Target, a nucleoid-associated protein from Bacteroidota (possibly one domain of it): MFGNLMGKLQEVQQKAEEAKALLAAGRFEGKSADGRVLAIVDGNSRLIDIIIDPSCLSGNADDIQSLVKEAVVGAQQEASAAQAETMKNAAKSFLPGFPG

Starting nanobody (VHH): EVQLVESGGGVVQPGGSLRLSCVASRITSRLRFTAWYRQTPGNQRDWLATIAIGGRTLYADSVKGRFTVSRDNAKNTVYLQMNSLRPEDTALYYCRDSATGYWGQGTLVTVSS

Modelled complex:
């Protein structure tokens, strides 16, 4: 009894680590509304890089900050969708074939 | 609206090379940020590389050193040079105008062993 529970808990932990590693390898782009700033995050929503079009440098800091926020949020939304799909696939390993 | 057209896909042996092209079919906007992605059946599209109009490039670790993205601004064209191809590089390859979010139709690359 206890050994079966420990085995299941270890399997759940291993699947979770595999999912986290898979997400960390993923890359997701987001852009500002005007397309002048691009951000890239990983599947755990960690920021990897930002590219700013030089035309942004003629604006003030508030404008640049707003465009960067838009790009990062957009990238994180793409990563969130991938995270949800990965979690759904991990959950299916415990309840395969259940009637809907 | 911009249509992106990928070309250059085909069948190649492991260790071979291919060069993909991505061109905007209606030249009403510049390719400010252009990305290459690939997709295998049943999987999400994987980002491979991005190039900015100023020439700055970013690569996924899985292709760094083997793939090179470049651009020809006069032709409004972005290229993906793929070297040392492996069977696991077999996929549909897409370009994306990352500034607008529009996708091309894709070009198939098959690396047969």
């Amino acid at each position: 009894m206890f050994g079966n529970l420990m085995g299941k808990l270890q399997e759940v932990q291993q699947k979770a680590e595999e999912a986290k590693a898979l997400l960390a390898a993923g890359r997701f782009e987001g852009k500002s509304a005007d397309g002048r700033v691009l951000a890239i995050v990983d599947g755990n929503s960690r920021l990897i890089d930002i590219i700013i079009d030089p035309s942004c440098l003629s604006g003030n800091a508030d404008d640049i900050q707003s465009l960067v926020k838009e790009a990062v949020v957009g990238a994180q939304q793409e990563a969130s969708a991938a995270q949800a799909e990965t979690m759904k696939n991990a959950a299916k390993s415990f309840l395969p074939g259940f009637p809907g | 609206e911009v249509q992106l057209v990928e070309s250059g896909g085909g069948v190649v042996q492991p260790g071979g090379s291919l060069r993909l092209s991505c061109v905007a079919s209606r030249i009403t906007s510049r390719l400010r940020f252009t990305a290459w992605y690939r997709q295998t059946p049943g999987n999400q599209r994987d980002w491979l590389a991005t190039i900015a109009i100023g020439g700055r490039t970013l690569y996924a670790d899985s292709v760094k050193g083997r793939f090179t993205v470049s651009r020809d601004n006069a032709k409004n064209t972005v290229y993906l040079q793929m070297n040392s191809l492996r069977p696991e590089d077999t996929a549909l390859y897409y370009c994306r105008d990352s500034a607008t979010g529009y996708w091309g139709q894709g070009t198939l690359v098959t690396v047969s062993s």

The site lay mainly on the target's strands and nearby loops, where hydrophobic Val37, Leu38, Ile40 and Ile51 sat among acidic Glu29, Asp49 and Asp53 and basic Arg27, Lys31 and Arg36. The starting nanobody met it with all three CDRs and its framework residues Tyr37 and Trp47. Structures and binding changes alike were predicted and scored by computer, not measured at the bench. Numbering is sequential along each chain and follows no antibody scheme. Below, residues belong to the nanobody unless marked as the target's.

Arg32Ile, in CDR1, was predicted to weaken binding greatly. Arg32 had formed a salt bridge with target Asp53 and lain against target Arg36. Isoleucine is shorter and uncharged, so it cannot make that bridge, which may be why the variant had no reliable placement on the target. The starting sequence remained the working design.

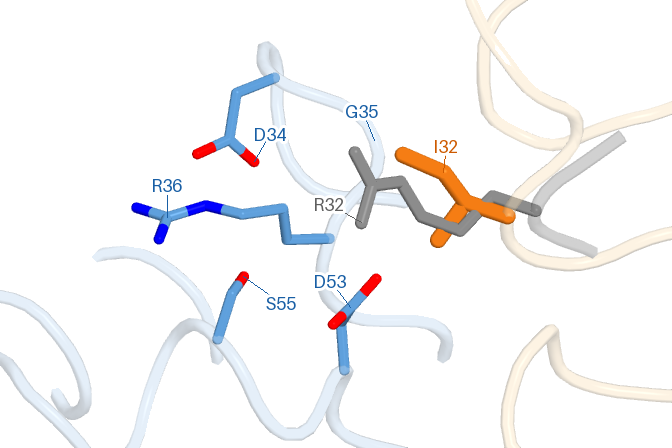
Arg32Ile, with the old side chain in gray, the new one in orange, and target residues including Arg36 and Asp53 in blue. Only one of the repeated predictions is pictured each time, with dashes for its possible hydrogen bonds; the text counts only contacts that most of the models share.

Arg32Trp had a large negative predicted effect. Tryptophan offers a broad ring that could in principle stack on target Arg36, but it has no charge to pair with target Asp53. No clear binding mode emerged, suggesting that bulk could not stand in for arginine.

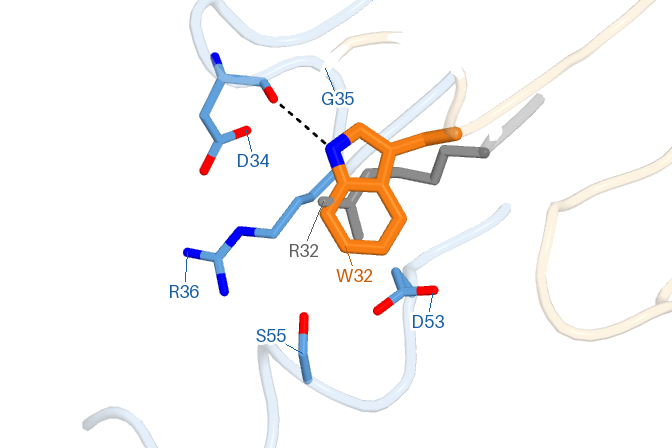
Arg32Trp, shown with target Gly35, Arg36 and Asp53.

Arg32Asp/Arg56His/Arg96Leu, one mutation in each CDR, was far inferior by the score. The three arginines had formed salt bridges with target Asp53, Asp49 and Glu29, respectively. The variant gave up all three, put an acid at the position facing target Asp53, and could not be placed with confidence. Lost charge pairing was a likely cause, though each mutation's share was unknown.

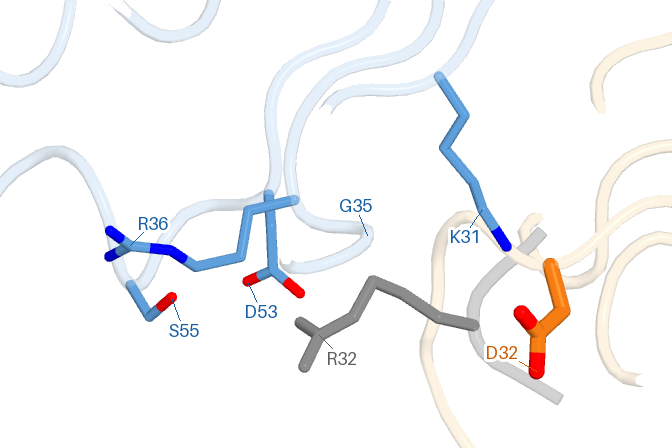
Arg32Asp, shown with target Lys31, Arg36 and Asp53.

Phe33Trp/Arg56Tyr/Thr100Trp was predicted to weaken binding. Phe33, in CDR1, had rested on target Arg36, Val37, Leu38 and Ile51, while Thr100, in CDR3, had only grazed target Lys31. The nanobody now sat differently, with Trp33 against target Leu22, Leu23, Gly26, Phe28 and Ala82. Tyr56 met target Ala21, Leu22 and Ala25 in place of the salt bridge to target Asp49, and Trp100 found no lasting partner. The three new rings, taken together, apparently suited the original site less well.

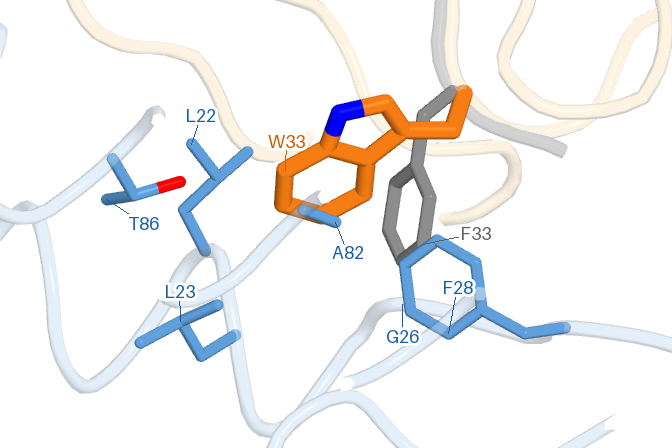
Phe33Trp with target Leu22, Leu23, Phe28 and Ala82, the old binder overlaid on the new pose.

For Phe33Asp/Ala99Val/Thr100Ala, the predicted effect was strongly negative, and the complex was left undefined. Ala99, in CDR3, had touched target Gly35 and made a backbone hydrogen bond to target Lys31. Valine might crowd that spot, and burying aspartate against the hydrophobic partners of Phe33 should be costly, but this variant did not separate the effects.

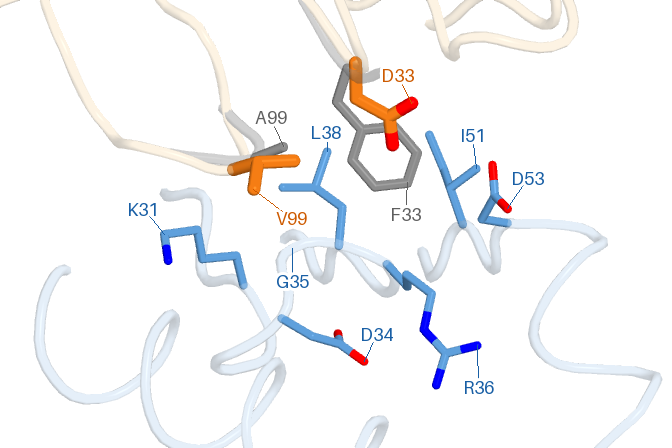
Phe33Asp and Ala99Val with target Lys31, Gly35, Leu38 and Ile51, the variant overlaid on the earlier design's pose.

Phe33Asn alone was far inferior by the score and gave no dependable pose. Asparagine is neutral, so it did not take a charge to upset this position. A small polar amide probably could not replace the phenyl ring's cover over target Val37, Leu38 and Ile51.

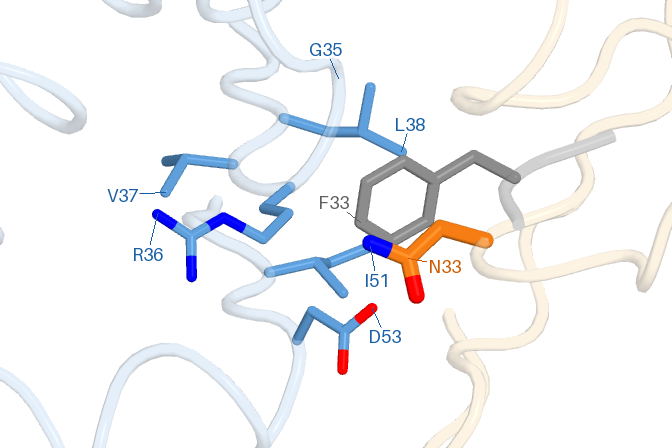
Phe33Asn, shown with target Arg36, Val37, Leu38 and Ile51.

Ile53Leu/Gly54Thr/Ala99Ser was predicted to strengthen binding and became the working design. In CDR2, Thr54 packed against target Pro54, where glycine had made no consistent contact, while Leu53 gave up isoleucine's faint touch on target Asp53. Ser99 stayed against target Gly35 but lacked the backbone hydrogen bond to target Lys31. The added packing on proline was a plausible source of the gain, although none of the three mutations was tested alone.

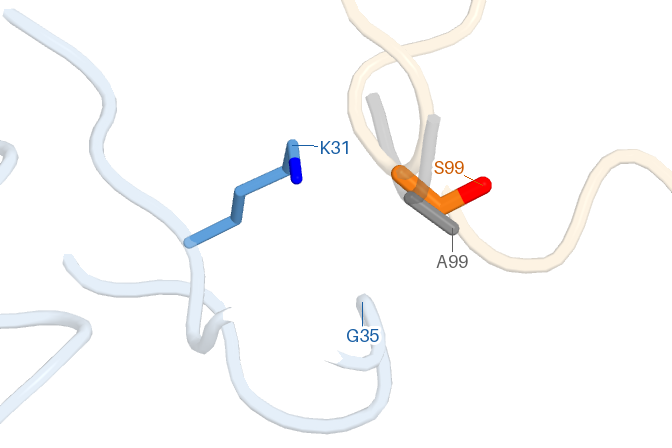
Ala99Ser, shown with target Lys31 and Gly35.

Arg32Met/Ala35Val/Leu58Phe had a strongly negative predicted effect relative to the new working design, with no trustworthy placement. Methionine keeps much of arginine's length but cannot form the salt bridge to target Asp53. Ala35, in CDR1, had just reached target Glu29, and Leu58, in CDR2, had lain against target Asp49 and Ile51. Enlarging both may have added crowding to the loss of charge.

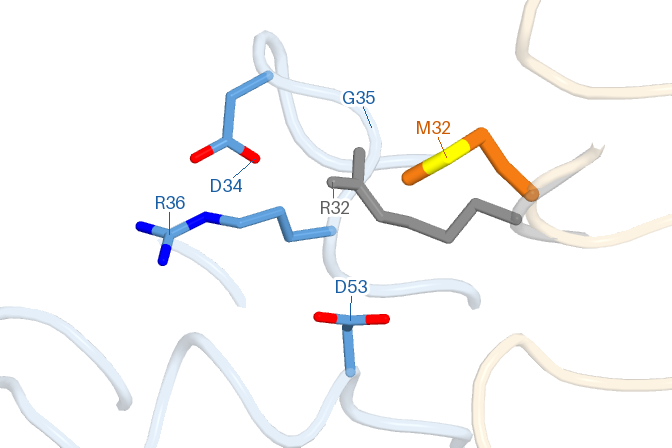
Arg32Met with target Arg36 and Asp53, the variant overlaid on the earlier design's pose.

By the score, Phe33Tyr/Arg56Tyr/Thr100Glu was much inferior. It added a hydroxyl to the ring on the hydrophobic patch, removed the arginine paired with target Asp49, and offered an acid at the position near target Lys31. The prediction did not settle on a complex, so any attraction to that lysine seemed insufficient to offset the other changes.

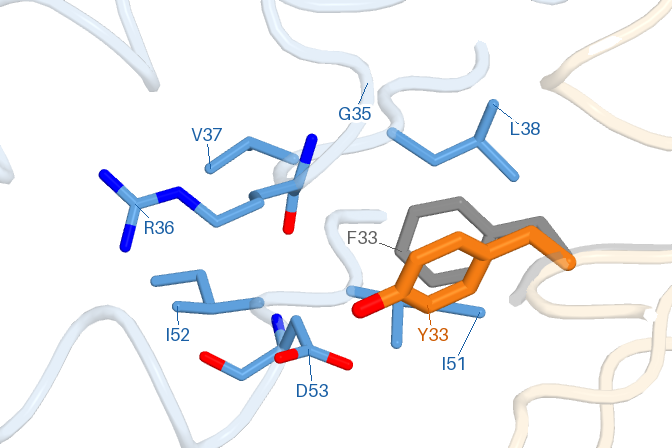
Phe33Tyr with target Val37, Leu38 and Ile51, the variant overlaid on the earlier design's pose.

The predicted effect of Thr50Arg/Ser98Gly/Ser99Gly was negative. Thr50 in CDR2 and Ser98 in CDR3 had both hydrogen-bonded to target Glu29. Arg50 did not pair with that acid and instead lay across target Leu38, Ile40 and Ile51. Gly98 made only glancing contacts, although Gly99 regained the backbone bond to target Lys31. Elsewhere, Tyr37 lost its hydrogen bond to target Glu29, Trp47 left target Ile40, and Leu58 left target Asp49. Stripping several hydrogen bonds from one carboxylate may have outweighed the new packing.

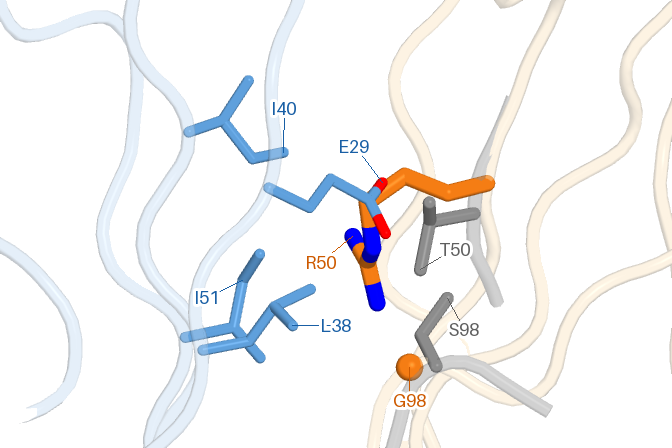
Thr50Arg and Ser98Gly, shown with target Glu29, Leu38, Ile40 and Ile51.

Ala35Arg was predicted to weaken binding sharply, and no credible pose was found. Alanine had made slight contact with target Glu29, so arginine might have seemed a natural partner. That acid was already surrounded by Tyr37, Trp47, Thr50 and Ser98, however, and there was probably no room for a long side chain.

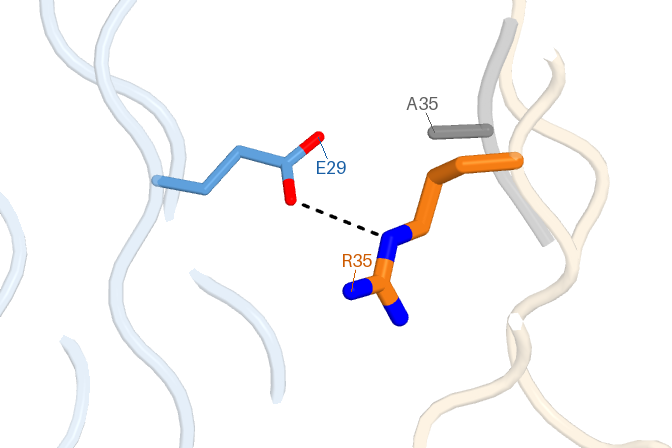
Ala35Arg, shown with target Glu29.

Phe33Val/Ser98Asp/Ser99Thr scored as far inferior. The nanobody shifted to another pose, in which Val33 touched target Ala21 and neither Asp98 nor Thr99 held a contact. Valine may have been too small to cover the patch under Phe33, and aspartate would be expected to repel target Glu29, to which Ser98 had hydrogen-bonded. Either could have contributed to the shift.

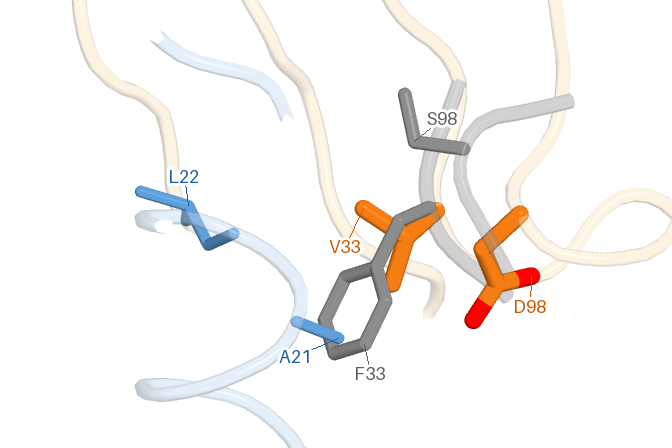
Phe33Val and Ser98Asp with target Ala21 and Leu22, the old binder overlaid on the new pose.

Arg32Gln/Ala52Val/Ser98Arg had a large negative predicted effect and left the binding mode uncertain. Glutamine can donate hydrogen bonds but lacks the charge that had paired with target Asp53. Ala52, in CDR2, had brushed target Ile51, and Ser98 had bonded to target Glu29. Larger residues might fit poorly at both, though the loss of Arg32 could have been enough.

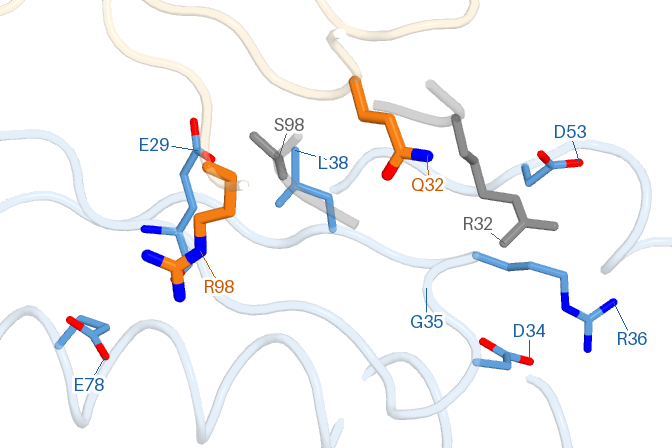
Ser98Arg and Arg32Gln, shown with target Glu29, Arg36, Leu38 and Asp53.

Thr50Asn was superior by the score and was carried into the working design. Asparagine kept the hydrogen bond to target Glu29 but not threonine's packing on target Leu38. Around it, Ser98 gained contact with target Leu38, Arg56 with target Ile51, and Ser99 formed the backbone bond to target Lys31. Tyr37, Trp47 and Leu58 lost the same contacts as in the Arg50 variant, so those losses were not necessarily harmful. The amide may have let the loops settle more favorably while still holding the acid, but this exchange of contacts did not clearly explain the gain.

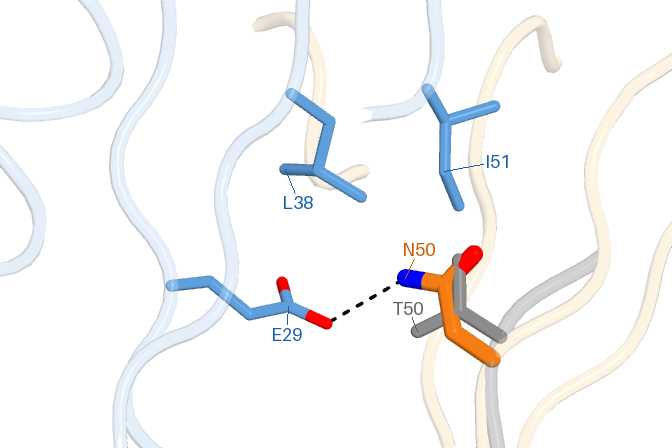
Thr50Asn, shown with target Glu29, Leu38 and Ile51.

Thr54Asp/Arg96Glu/Thr100Arg was predicted to weaken binding greatly. In the working design, Thr54 rested on target Pro54, and Arg96 by now only grazed target Glu29. The variant adopted a different pose, with Asp54 and Arg100 just reaching target Ala25 and Glu78, respectively, and Glu96 close to the like charge of target Glu85. Two new acids were probably a poor match for a site with several of its own.

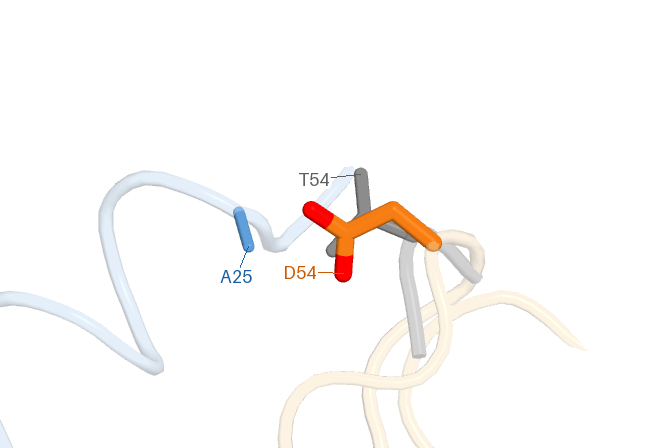
Thr54Asp with target Ala25, the old binder overlaid on the new pose.

Phe33Tyr on its own had a strongly negative predicted effect, with no reliable pose. The only addition was a hydroxyl on the ring that had packed against target Arg36, Val37, Leu38 and Ile51. That group presumably lacked either space or a polar partner. This mutation might therefore have sufficed to explain the earlier Phe33Tyr/Arg56Tyr/Thr100Glu result.

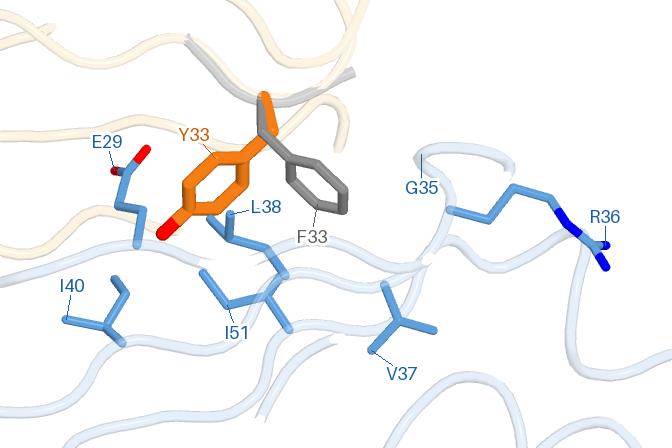
Phe33Tyr with target Arg36, Val37, Leu38 and Ile51, the variant overlaid on the earlier design's pose.

Arg32Tyr was far inferior to the working design by the score and could not be positioned with any certainty. Tyrosine could in principle stack on target Arg36 and hydrogen-bond to target Asp53, but it cannot form a salt bridge. As with the other replacements here, the missing positive charge was a likely cause.

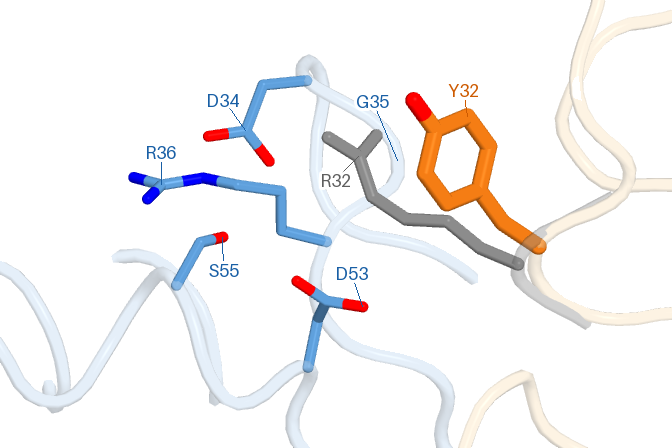
Arg32Tyr, shown with target Gly35, Arg36 and Asp53.

The best design overall carried Thr50Asn/Ile53Leu/Gly54Thr/Ala99Ser. It was far superior to the start by the score, and its interface was predicted with confidence.

Final sequence: EVQLVESGGGVVQPGGSLRLSCVASRITSRLRFTAWYRQTPGNQRDWLANIALTGRTLYADSVKGRFTVSRDNAKNTVYLQMNSLRPEDTALYYCRDSSTGYWGQGTLVTVSS

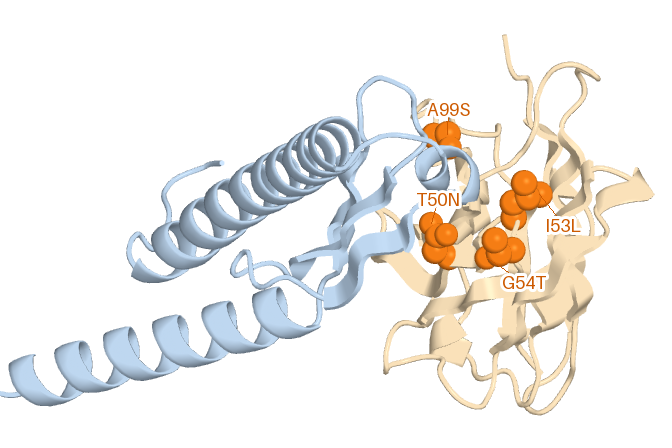
The whole final complex, with the target in pale blue, the binder in pale orange and the side chains that differ from the start as orange spheres.

Against this target, the predictions favored a binder anchored by two CDR1 residues: Arg32, paired with target Asp53 and lying against target Arg36, and Phe33, covering target Val37, Leu38 and Ile51. They also favored neutral hydrogen-bond donors around target Glu29, supplied by Trp47, Asn50 and Ser98. Around this core, the best design had Arg56 bridging to target Asp49, Leu58 on target Ile40, Thr54 on target Pro54, framework Gln44 on target Glu85, and a small Ser99 hydrogen-bonded to target Lys31 and Gly35, though none of these was tested in isolation. The predictions disfavored every replacement tried for Arg32 or Phe33, even Phe33Tyr, as well as arginine in place of the small Ala35. On the weaker evidence of combined mutations, they also argued against removing Arg56 or Ser98 and against adding acids opposite the target's carboxylates.